The binder covers a patch of loops, strand and a little helix on an immunity protein 45 domain-containing protein from Fusobacterium. This surface mixes aromatic rings, charged side chains and backbone groups open to hydrogen bonding.

Target sequence: MKLLIDYTEKIQKGKVYKLINYPKKTLWRGTTFRCPGEYPFEKIVDFMILDNITGFSIYSTTGRHAGQLLCFFPKEALSTENNVWGISTEWVIENWDKWIYSDCAVEDVYIYKPMDPKSLKP

Starting minibinder, 79 residues: MTPREVAEQIVKNMTEEEKEAIRNAKPGDQPHVAMDLLQFYMIALPTEEGAKALGLKPIKQHYPTHKIAKELVKIVKEE

Structure prediction before any mutation:
């Protein structure tokens, strides 16, 4: 049996969306939120969704705090789409201020997909 | 729990060396040092096993690390 997720087939080619206008119901691991940042973050801060055995989390990927945990998602944030392992877009929008990064208005958040390695050179 | 209450729990487990690292940093750097020190705690506290290993309560509602770091700086400076 093949894995339920072929990661490369689901990656969109570098499109940028506002979070509030994002067309998909599920946010996959590697999805990045780009935000106007407030101290102690820099003026632009990225947070990436990661997963592990216990669920999903967000880590910063930019600046002084790159690689550091911001928060964990609760079980209620899990997507309800069949055969999909990810976080509900609707939940993130509704709970952005309480759970994720209230120093940034949810309307100012942009979503970036993981970089396509075909477009990168060593 | 509030970010302050989480920070208060963490402070009880911090060594004096860790607290001094925060206090001795320049004021603009103190939240950065606090965020660095918090990483281990913030990874451990969401699970019962990790929190128990630290002698702390697990956190049910996850607050962003930077908010806890700001409170941690305040507590360490008040001592």
């Amino acid at each position: 049996m093949k894995l339920l997720i072929d990661y490369t087939e689901k990656i969109q080619k570098g499109k940028v969306y506002k979070l509030i206008n994002y067309p998909k119901k599920t946010l996959w691991r590697g999805t990045t939120f780009r935000c106007p940042g407030e101290y102690p973050f820099e003026k632009i801060v990225d947070f990436m969704i990661l997963d592990n055995i216990t669920g999903f989390s967000i880590y910063s990927t930019t600046g002084r705090h790159a690689g550091q945990l911001l928060c964990f998602f609760p079980k209620e944030a899990l997507s309800t789409e069949n055969n999909v392992w990810g976080i509900s877009t609707e939940w993130v929008i509704e709970n952005w201020d309480k759970w994720i990064y209230s120093d940034c208005a949810v309307e100012d958040v942009y979503i970036y997909k993981p970089m396509d390695p075909k477009s990168l050179k060593p | 729990m509030t970010p302050r209450e989480v920070a208060e729990q963490i402070v009880k487990n911090m060594t004096e060396e860790e607290k001094e690292a925060i206090r001795n940093a320049k004021p603009g750097d103190q939240p950065h040092v606090a965020m660095d020190l918090l990483q281990f705690y913030m990874i451990a506290l969401p699970t019962e096993e990790g929190a128990k290993a630290l002698g702390l309560k697990p956190i049910k509602q996850h607050y962003p690390t930077h908010k806890i770091a700001k409170e941690l700086v305040k507590i360490v400076k008040e001592e």

All structures and outcomes here are predictions, with no affinity measurements behind them. Each step makes substitutions in the incumbent, the best binder so far.

## Step 1: Positions 32, 35 and 62

On binder helix 3, His32 and Met35 lie against the target's Pro40 and His65, and His32 hydrogen-bonds to the latter. His62, in a binder loop, touches the target's Phe72 and Trp99 and bonds to the Phe72 backbone. What do His32Leu, Met35Ser and His62Gly do together?

The variant ranks worse and cannot be placed reliably on the target. Losing hydrogen bonds and bulk together may be responsible, but no single substitution can be blamed.

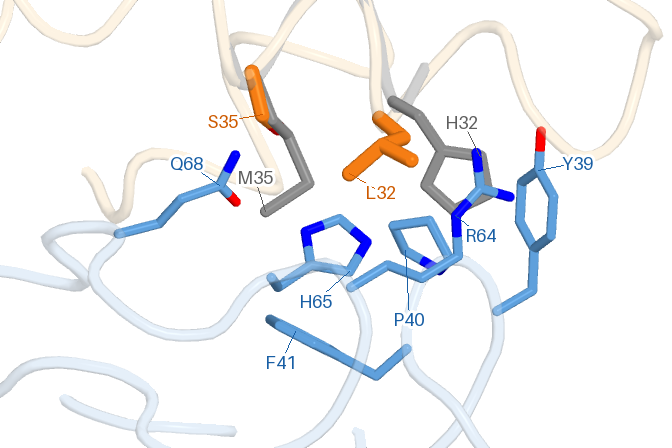
His32Leu and Met35Ser near the target's Pro40, Phe41, Arg64 and His65, with old side chains gray, new ones orange and target residues blue. Throughout, dashed lines are the polar contacts of just the one model drawn; only those that persist from model to model count as bonds in the text.

## Step 2: Two histidines

His66, on binder helix 5, nestles against the target's Pro40, Phe41 and Tyr101 and hydrogen-bonds to its Asp103. How does His66Asn fare alongside His62Ile, which removes the ring beside the target's Phe72?

The pair is predicted to be neutral, so the incumbent stays. Asn66 keeps the Phe41, Tyr101 and Asp103 contacts, while Ile62 only grazes the target's Cys71. An amide can apparently take over the hydrogen bonding of His66.

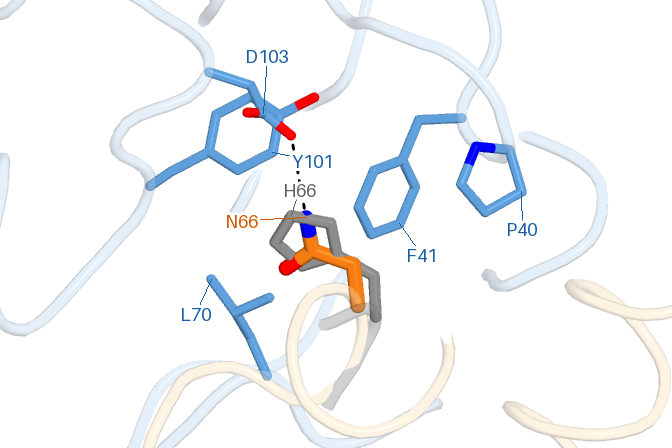
His66Asn among the target's Phe41, Tyr101 and Asp103.

## Step 3: Amide to acid

Gln39, on binder helix 3, rests against the target's Gln68 and hydrogen-bonds to its Leu69 backbone. Does Gln39Glu, nearly identical in shape, make a difference?

It is predicted to be deleterious, and no dependable binding arrangement emerges. Glutamine's amide can donate a hydrogen bond and charged glutamate cannot, which may break the backbone link.

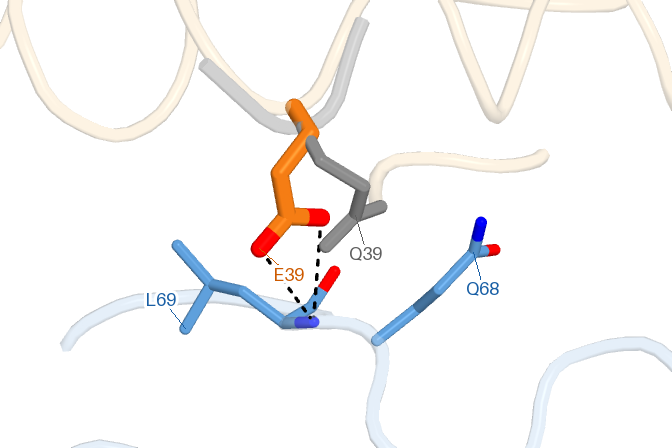
Gln39Glu beside the target's Gln68 and Leu69.

## Step 4: Polar to hydrophobic

The binder's Asp36, on helix 3, forms a salt bridge with the target's Arg64 and a hydrogen bond with its Gln68. In the binder loop, Gln61 leans on the target's Trp99. What follows from Asp36Phe with Gln61Leu?

This design ranks worse, with its placement uncertain. Phenylalanine can make neither of the aspartate's polar contacts, a plausible cost, though Leu61 may contribute.

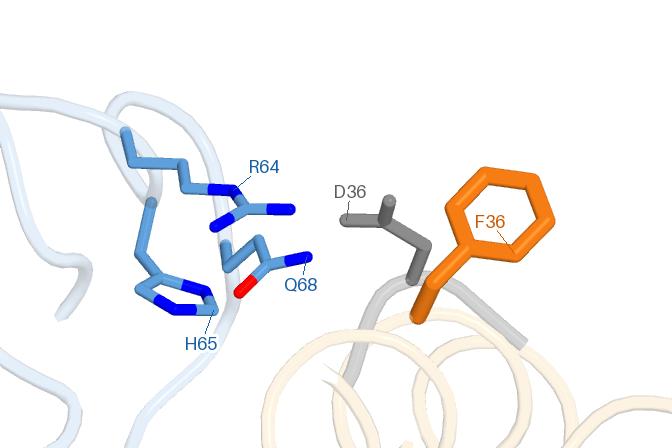
Asp36Phe near the target's Arg64, His65 and Gln68.

## Step 5: Positions 28, 39 and 62

The backbone of binder Gly28, on helix 3, bonds to the target's Tyr39, while binder Gln39 and His62 bond to target backbone. What happens with Gly28Asn, Gln39Leu and His62Met?

Together they are predicted to be deleterious, leaving no trustworthy contacts to inspect. Leucine, like glutamate, lacks the side-chain donor that position 39 seems to need.

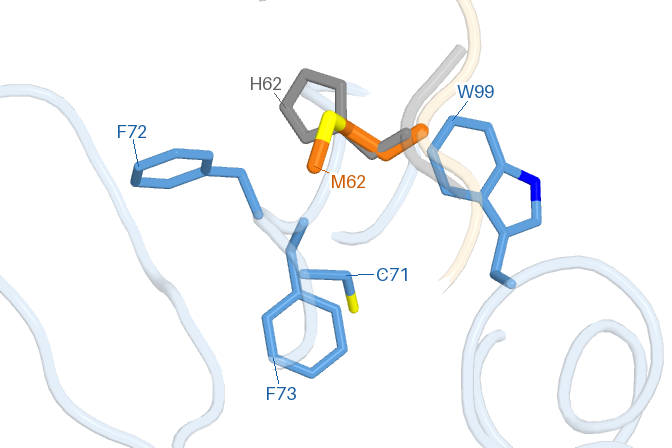
His62Met near the target's Phe72 and Trp99.

## Step 6: Positions 39, 62 and 66

The binder's Gln39, His62 and His66 hydrogen-bond to the target's Leu69, Phe72 and Asp103, respectively. Where do Gln39Ala, His62Gly and His66Leu leave the design?

It ranks worse, and the modelled complex is doubtful. None of the new side chains can hydrogen-bond, so the loss may be shared among them.

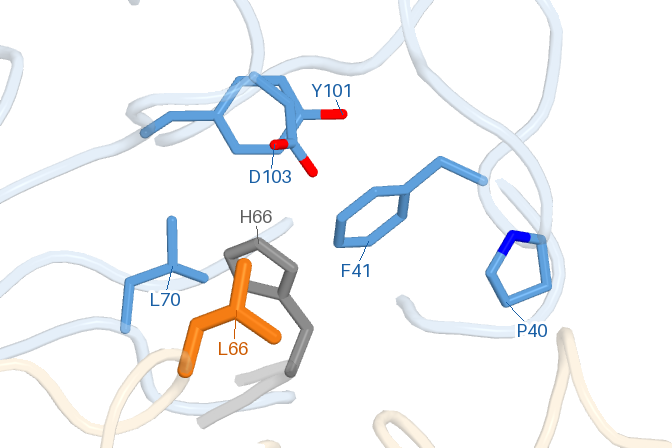
His66Leu among the target's Phe41, Tyr101 and Asp103.

## Step 7: A loop tyrosine

Tyr63, in the binder loop, lightly brushes the target's Leu70. What is the effect of removing its side chain through Tyr63Gly?

The change is predicted to be neutral and is not kept. Gly63 skims the target's Leu70 and Cys71, suggesting that the ring adds little to the interface.

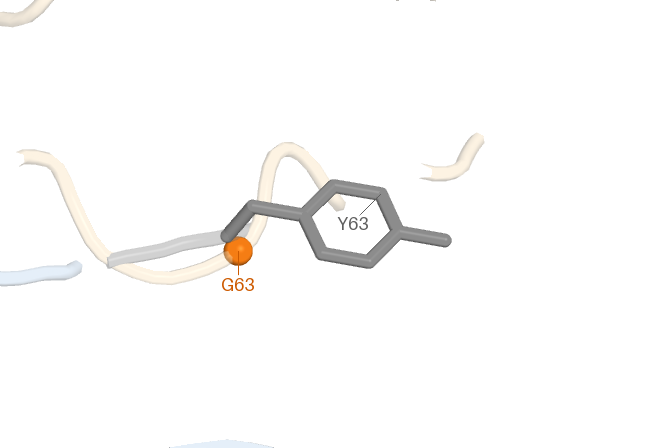
Tyr63Gly, with no target residue close enough to draw.

## Step 8: Two branched side chains

Pro31, on binder helix 3, sits against the target's Tyr39 and Pro40, and binder His62 against the target's Phe72 and Trp99. How does Pro31Val with His62Ile compare?

It ranks better and becomes the incumbent. Val31 keeps the proline's partners, Ile62 just reaches the target's Cys71, and binder Pro64 gains contact with Trp99. Since His62Ile also appears in a neutral pair, valine may be the helpful change, perhaps by restoring a backbone hydrogen-bond donor to the helix. Neither is tested alone, however.

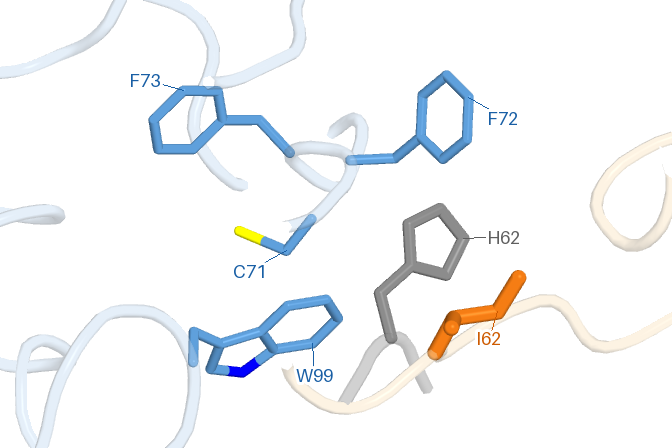
His62Ile near the target's Cys71, Phe72 and Trp99.

## Step 9: Leucines in the loop

The binder's Gln61 touches the target's Trp99, and binder Pro64 now fits against the target's Leu70, Trp99 and Ile100. How does this hydrophobic patch receive Gln61Leu and Pro64Leu?

The variant ranks far worse and finds no convincing position on the target. Proline's rigid ring may hold the loop in shape, although Gln61Leu also belongs to an earlier losing pair.

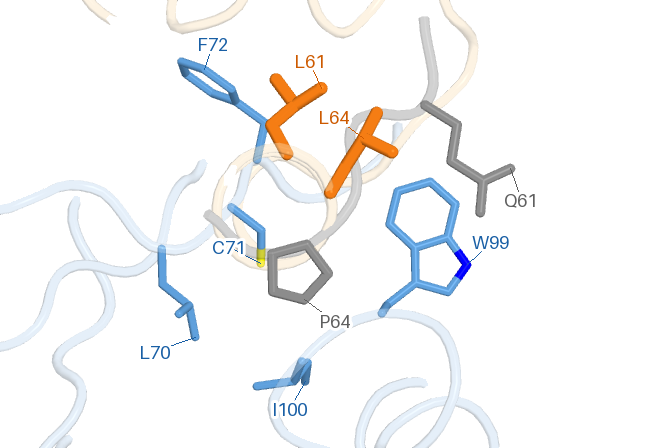
Pro64Leu and Gln61Leu, laid onto the earlier design's pose, near the target's Leu70, Trp99 and Ile100.

## Step 10: Positions 35, 36 and 61

Binder Met35 contacts the target's Pro40, Phe41 and His65, while binder Asp36 and Gln61 engage the target's Arg64 and Trp99, respectively. What comes of Met35Asn, Asp36Glu and Gln61Gly?

The trio is predicted to be strongly deleterious, with its contacts unresolved. Glutamate preserves the charge, so its extra length, lost methionine packing or a looser loop could be responsible.

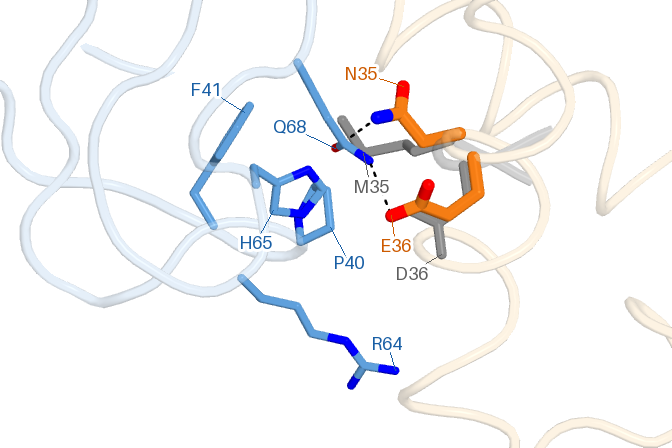
Met35Asn and Asp36Glu near the target's Phe41, Arg64, His65 and Gln68.

## Step 11: Positions 63 and 66

In this incumbent, Tyr63 grazes the target's Leu70 and Lys98, and His66 rests against the target's Pro40, Phe41 and Tyr101. What about Tyr63Gln with His66Arg?

The result ranks far worse and has no reliable docked arrangement. Since position 63 tolerates glycine, suspicion falls on arginine, which may be too long for its niche.

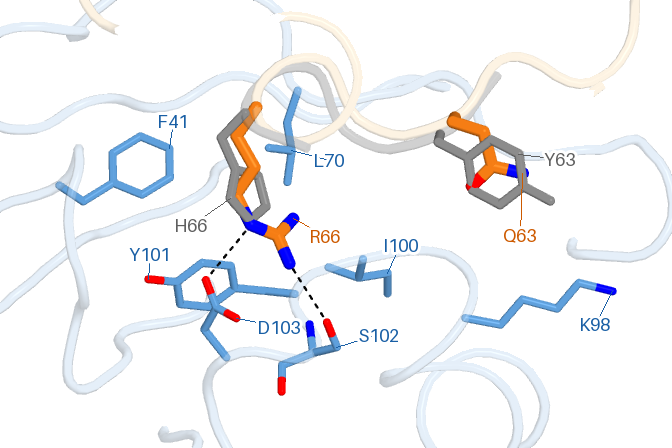
His66Arg and Tyr63Gln near the target's Phe41, Leu70, Tyr101 and Asp103.

## Step 12: Positions 27, 39 and 66

Pro27, on binder helix 3, makes glancing contact with the target's Tyr39. Binder Gln39 and His66 still meet the target's Leu69 backbone and aromatic niche, respectively. How do Pro27Met, Gln39Tyr and His66Met perform?

They are predicted to be strongly deleterious, and the binder's position is unclear. Losing the amide at 39 again offers a possible explanation, though the other substitutions may matter too.

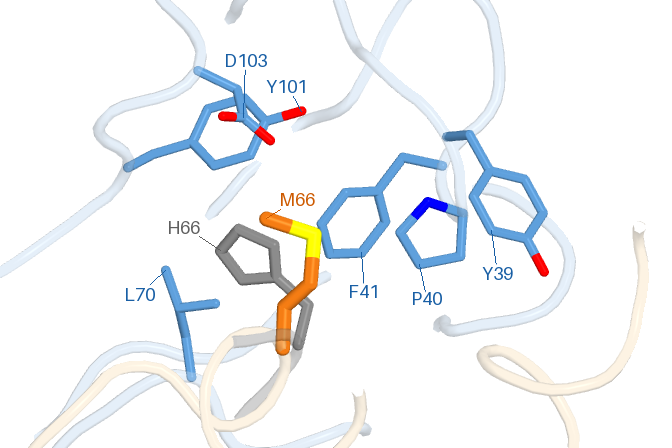
His66Met among the target's Pro40, Phe41 and Tyr101.

## Step 13: Proline to arginine

Pro46, further along binder helix 3, touches the target's Phe72. What does Pro46Arg do by itself?

It is predicted to be beneficial and is carried forward. Arg46 retains the Phe72 contact and hydrogen-bonds to the target's Thr54 backbone. Binder Gln39 and Ile62 also settle against the target's Leu69 and Phe72, respectively. Arginine's long stem plausibly covers the ring while its polar tip reaches further.

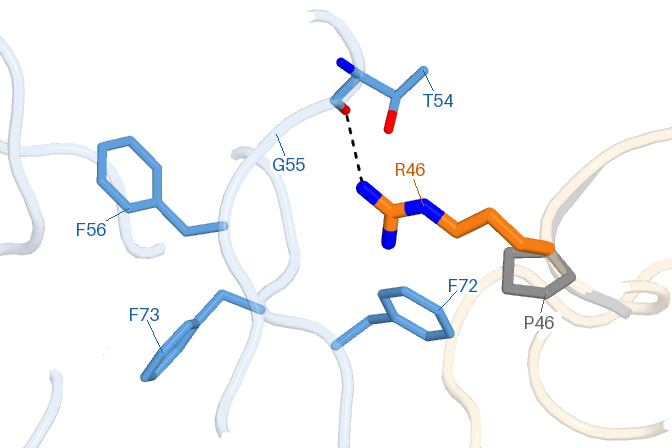
Pro46Arg near the target's Thr54 and Phe72.

## Step 14: Positions 38, 63 and 66

Leu38, on binder helix 3, has no consistent target contact. Binder Tyr63 brushes the target's Leu70, and binder His66 occupies its niche, bonded to the target's Asp103. What results from Leu38Ile, Tyr63Gly and His66Asn?

The combination ranks better, giving a new incumbent. Asn66 preserves the histidine's contacts, Gly63 remains peripheral, and Ile38 also lacks a steady partner. Binder Thr65 gains packing against the target's Leu69, while binder Met35 loses the target's Pro40. These small shifts do not clearly explain the gain.

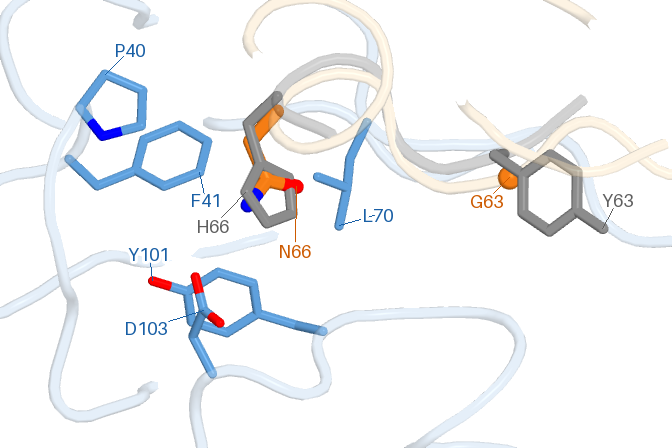
His66Asn and Tyr63Gly with the target's Phe41, Leu70, Tyr101 and Asp103.

## Step 15: Trading polarity

Binder Met35 lies against the target's Phe41 and His65, while binder Asn66 contacts the target's Pro40, Phe41, Tyr101 and Asp103. What happens when Met35Asn accompanies Asn66Val?

The design ranks far worse. Asn35 gains hydrogen bonds to the target's His65 and Gln68 but leaves Phe41, and Val66 loses Tyr101 and Asp103. The new bonds apparently cannot repay those losses.

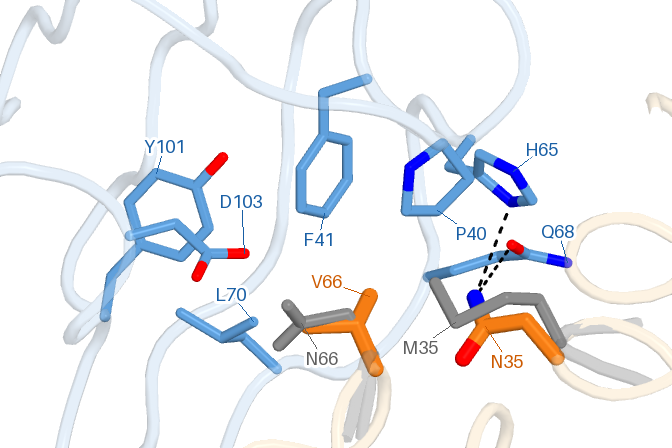
Asn66Val and Met35Asn near the target's Phe41, His65, Gln68 and Asp103.

## Step 16: Along helix 3

Binder Gln30 skims the target's Tyr39, while binder Gln39 and Arg46 engage the target's Leu69 and Phe72, respectively. How do Gln30Ile, Gln39Thr and Arg46Phe turn out?

This set is predicted to be strongly deleterious, without a credible model of the complex. Threonine can donate a hydrogen bond but may be too short to reach Leu69, though its effect is not isolated.

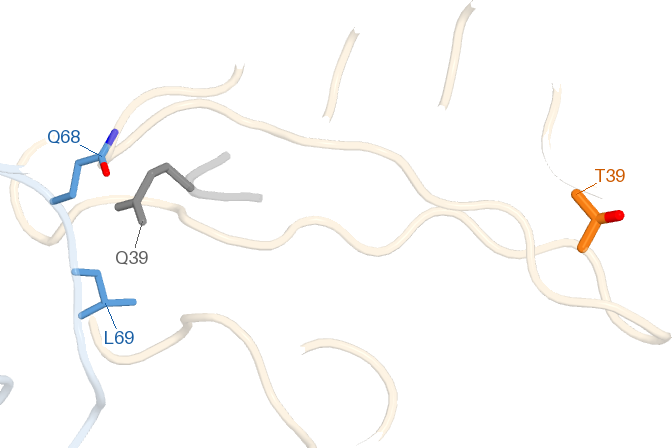
Gln39Thr, laid onto the earlier design's pose, beside the target's Gln68 and Leu69.

## Step 17: Moving a charge

The binder's Asp36 pairs with the target's Arg64, binder Asn66 bonds to the target's Asp103, and binder Gly63 grazes the target's Leu70 and Cys71. What do Asp36Asn, Gly63Phe and Asn66Asp bring?

The variant ranks worse. Asn36 keeps a bond to the target's Gln68 but loses the salt bridge, although binder Asp29 now pairs with Arg64. Phe63 adds no real contact. Asp66 stays in the niche but sits near the similarly negative Asp103, so repulsion probably contributes.

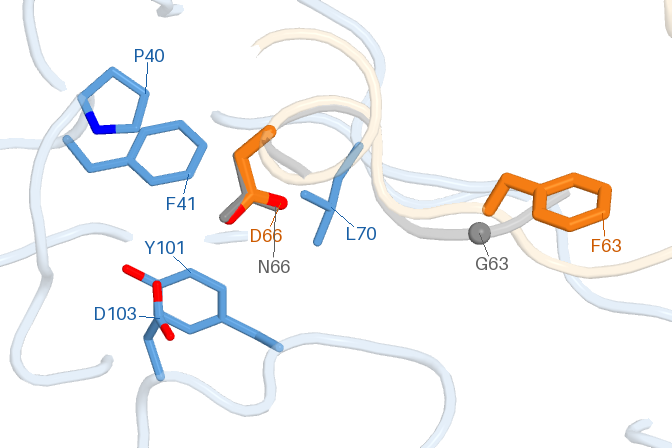
Asn66Asp and Gly63Phe with the target's Phe41, Leu70, Tyr101 and Asp103.

## Step 18: Asparagine to lysine

Binder Asn66 sits against the target's Pro40, Phe41 and Tyr101 and bonds to its Asp103. What does a positive charge, through Asn66Lys, do here?

It is predicted to be strongly deleterious, and the binder's placement becomes uncertain. As with arginine, fit seems to matter more than an opposite charge nearby.

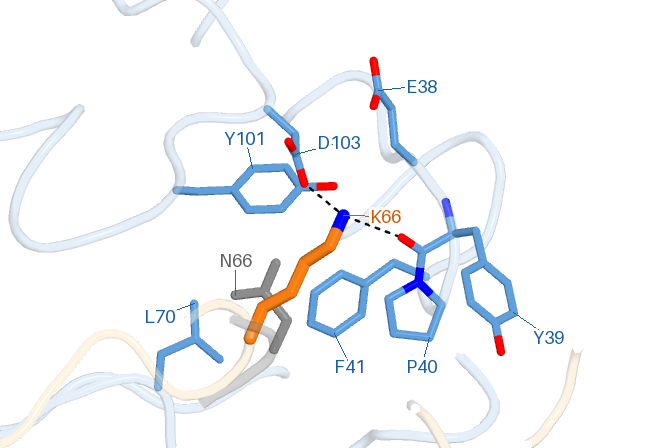
Asn66Lys among the target's Pro40, Phe41, Tyr101 and Asp103.

## What the predictions favor

The best design comes from step 14 and carries Pro31Val, Leu38Ile, Pro46Arg, His62Ile, Tyr63Gly and His66Asn. It ranks far better than the start, and its interface is predicted with moderate confidence.

Final sequence: MTPREVAEQIVKNMTEEEKEAIRNAKPGDQVHVAMDLIQFYMIALRTEEGAKALGLKPIKQIGPTNKIAKELVKIVKEE

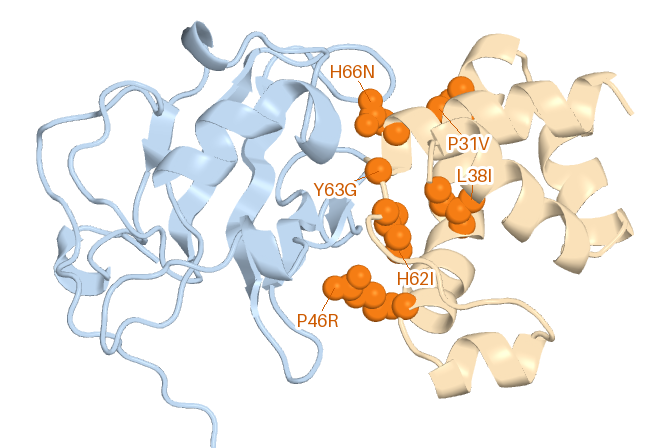
The whole final complex, with the target pale blue, the binder pale orange and side chains that differ from the start as orange spheres.

The predictions favor a binder that hydrogen-bonds to the target's backbone at Leu69 and Leu70, here through binder Gln39 and Thr65. Every variant replacing Gln39 ranks worse, though only glutamate is tested alone. Binder position 66 suits asparagine or histidine, compact polar residues that lie against the target's Phe41 and Tyr101 and can bond to its Asp103. Designs with charged or hydrophobic residues there all lose ground.

Along binder helix 3, the favored design has valine at 31 against the target's Tyr39 and Pro40, histidine at 32 and methionine at 35 around its His65, aspartate at 36 facing its Arg64, and arginine at 46 against its Phe72. Only the arginine's benefit is isolated, and its bond to the target's Thr54 does not persist in the final model.

In the binder loop, positions 62 and 63 can do without their rings, whereas Pro64 appears worth keeping against the target's Leu70 and Ile100. With the caution that these changes come in groups, the predictions also disfavor replacing binder Gln61, putting a small polar residue at 35, or altering the aspartate at 36.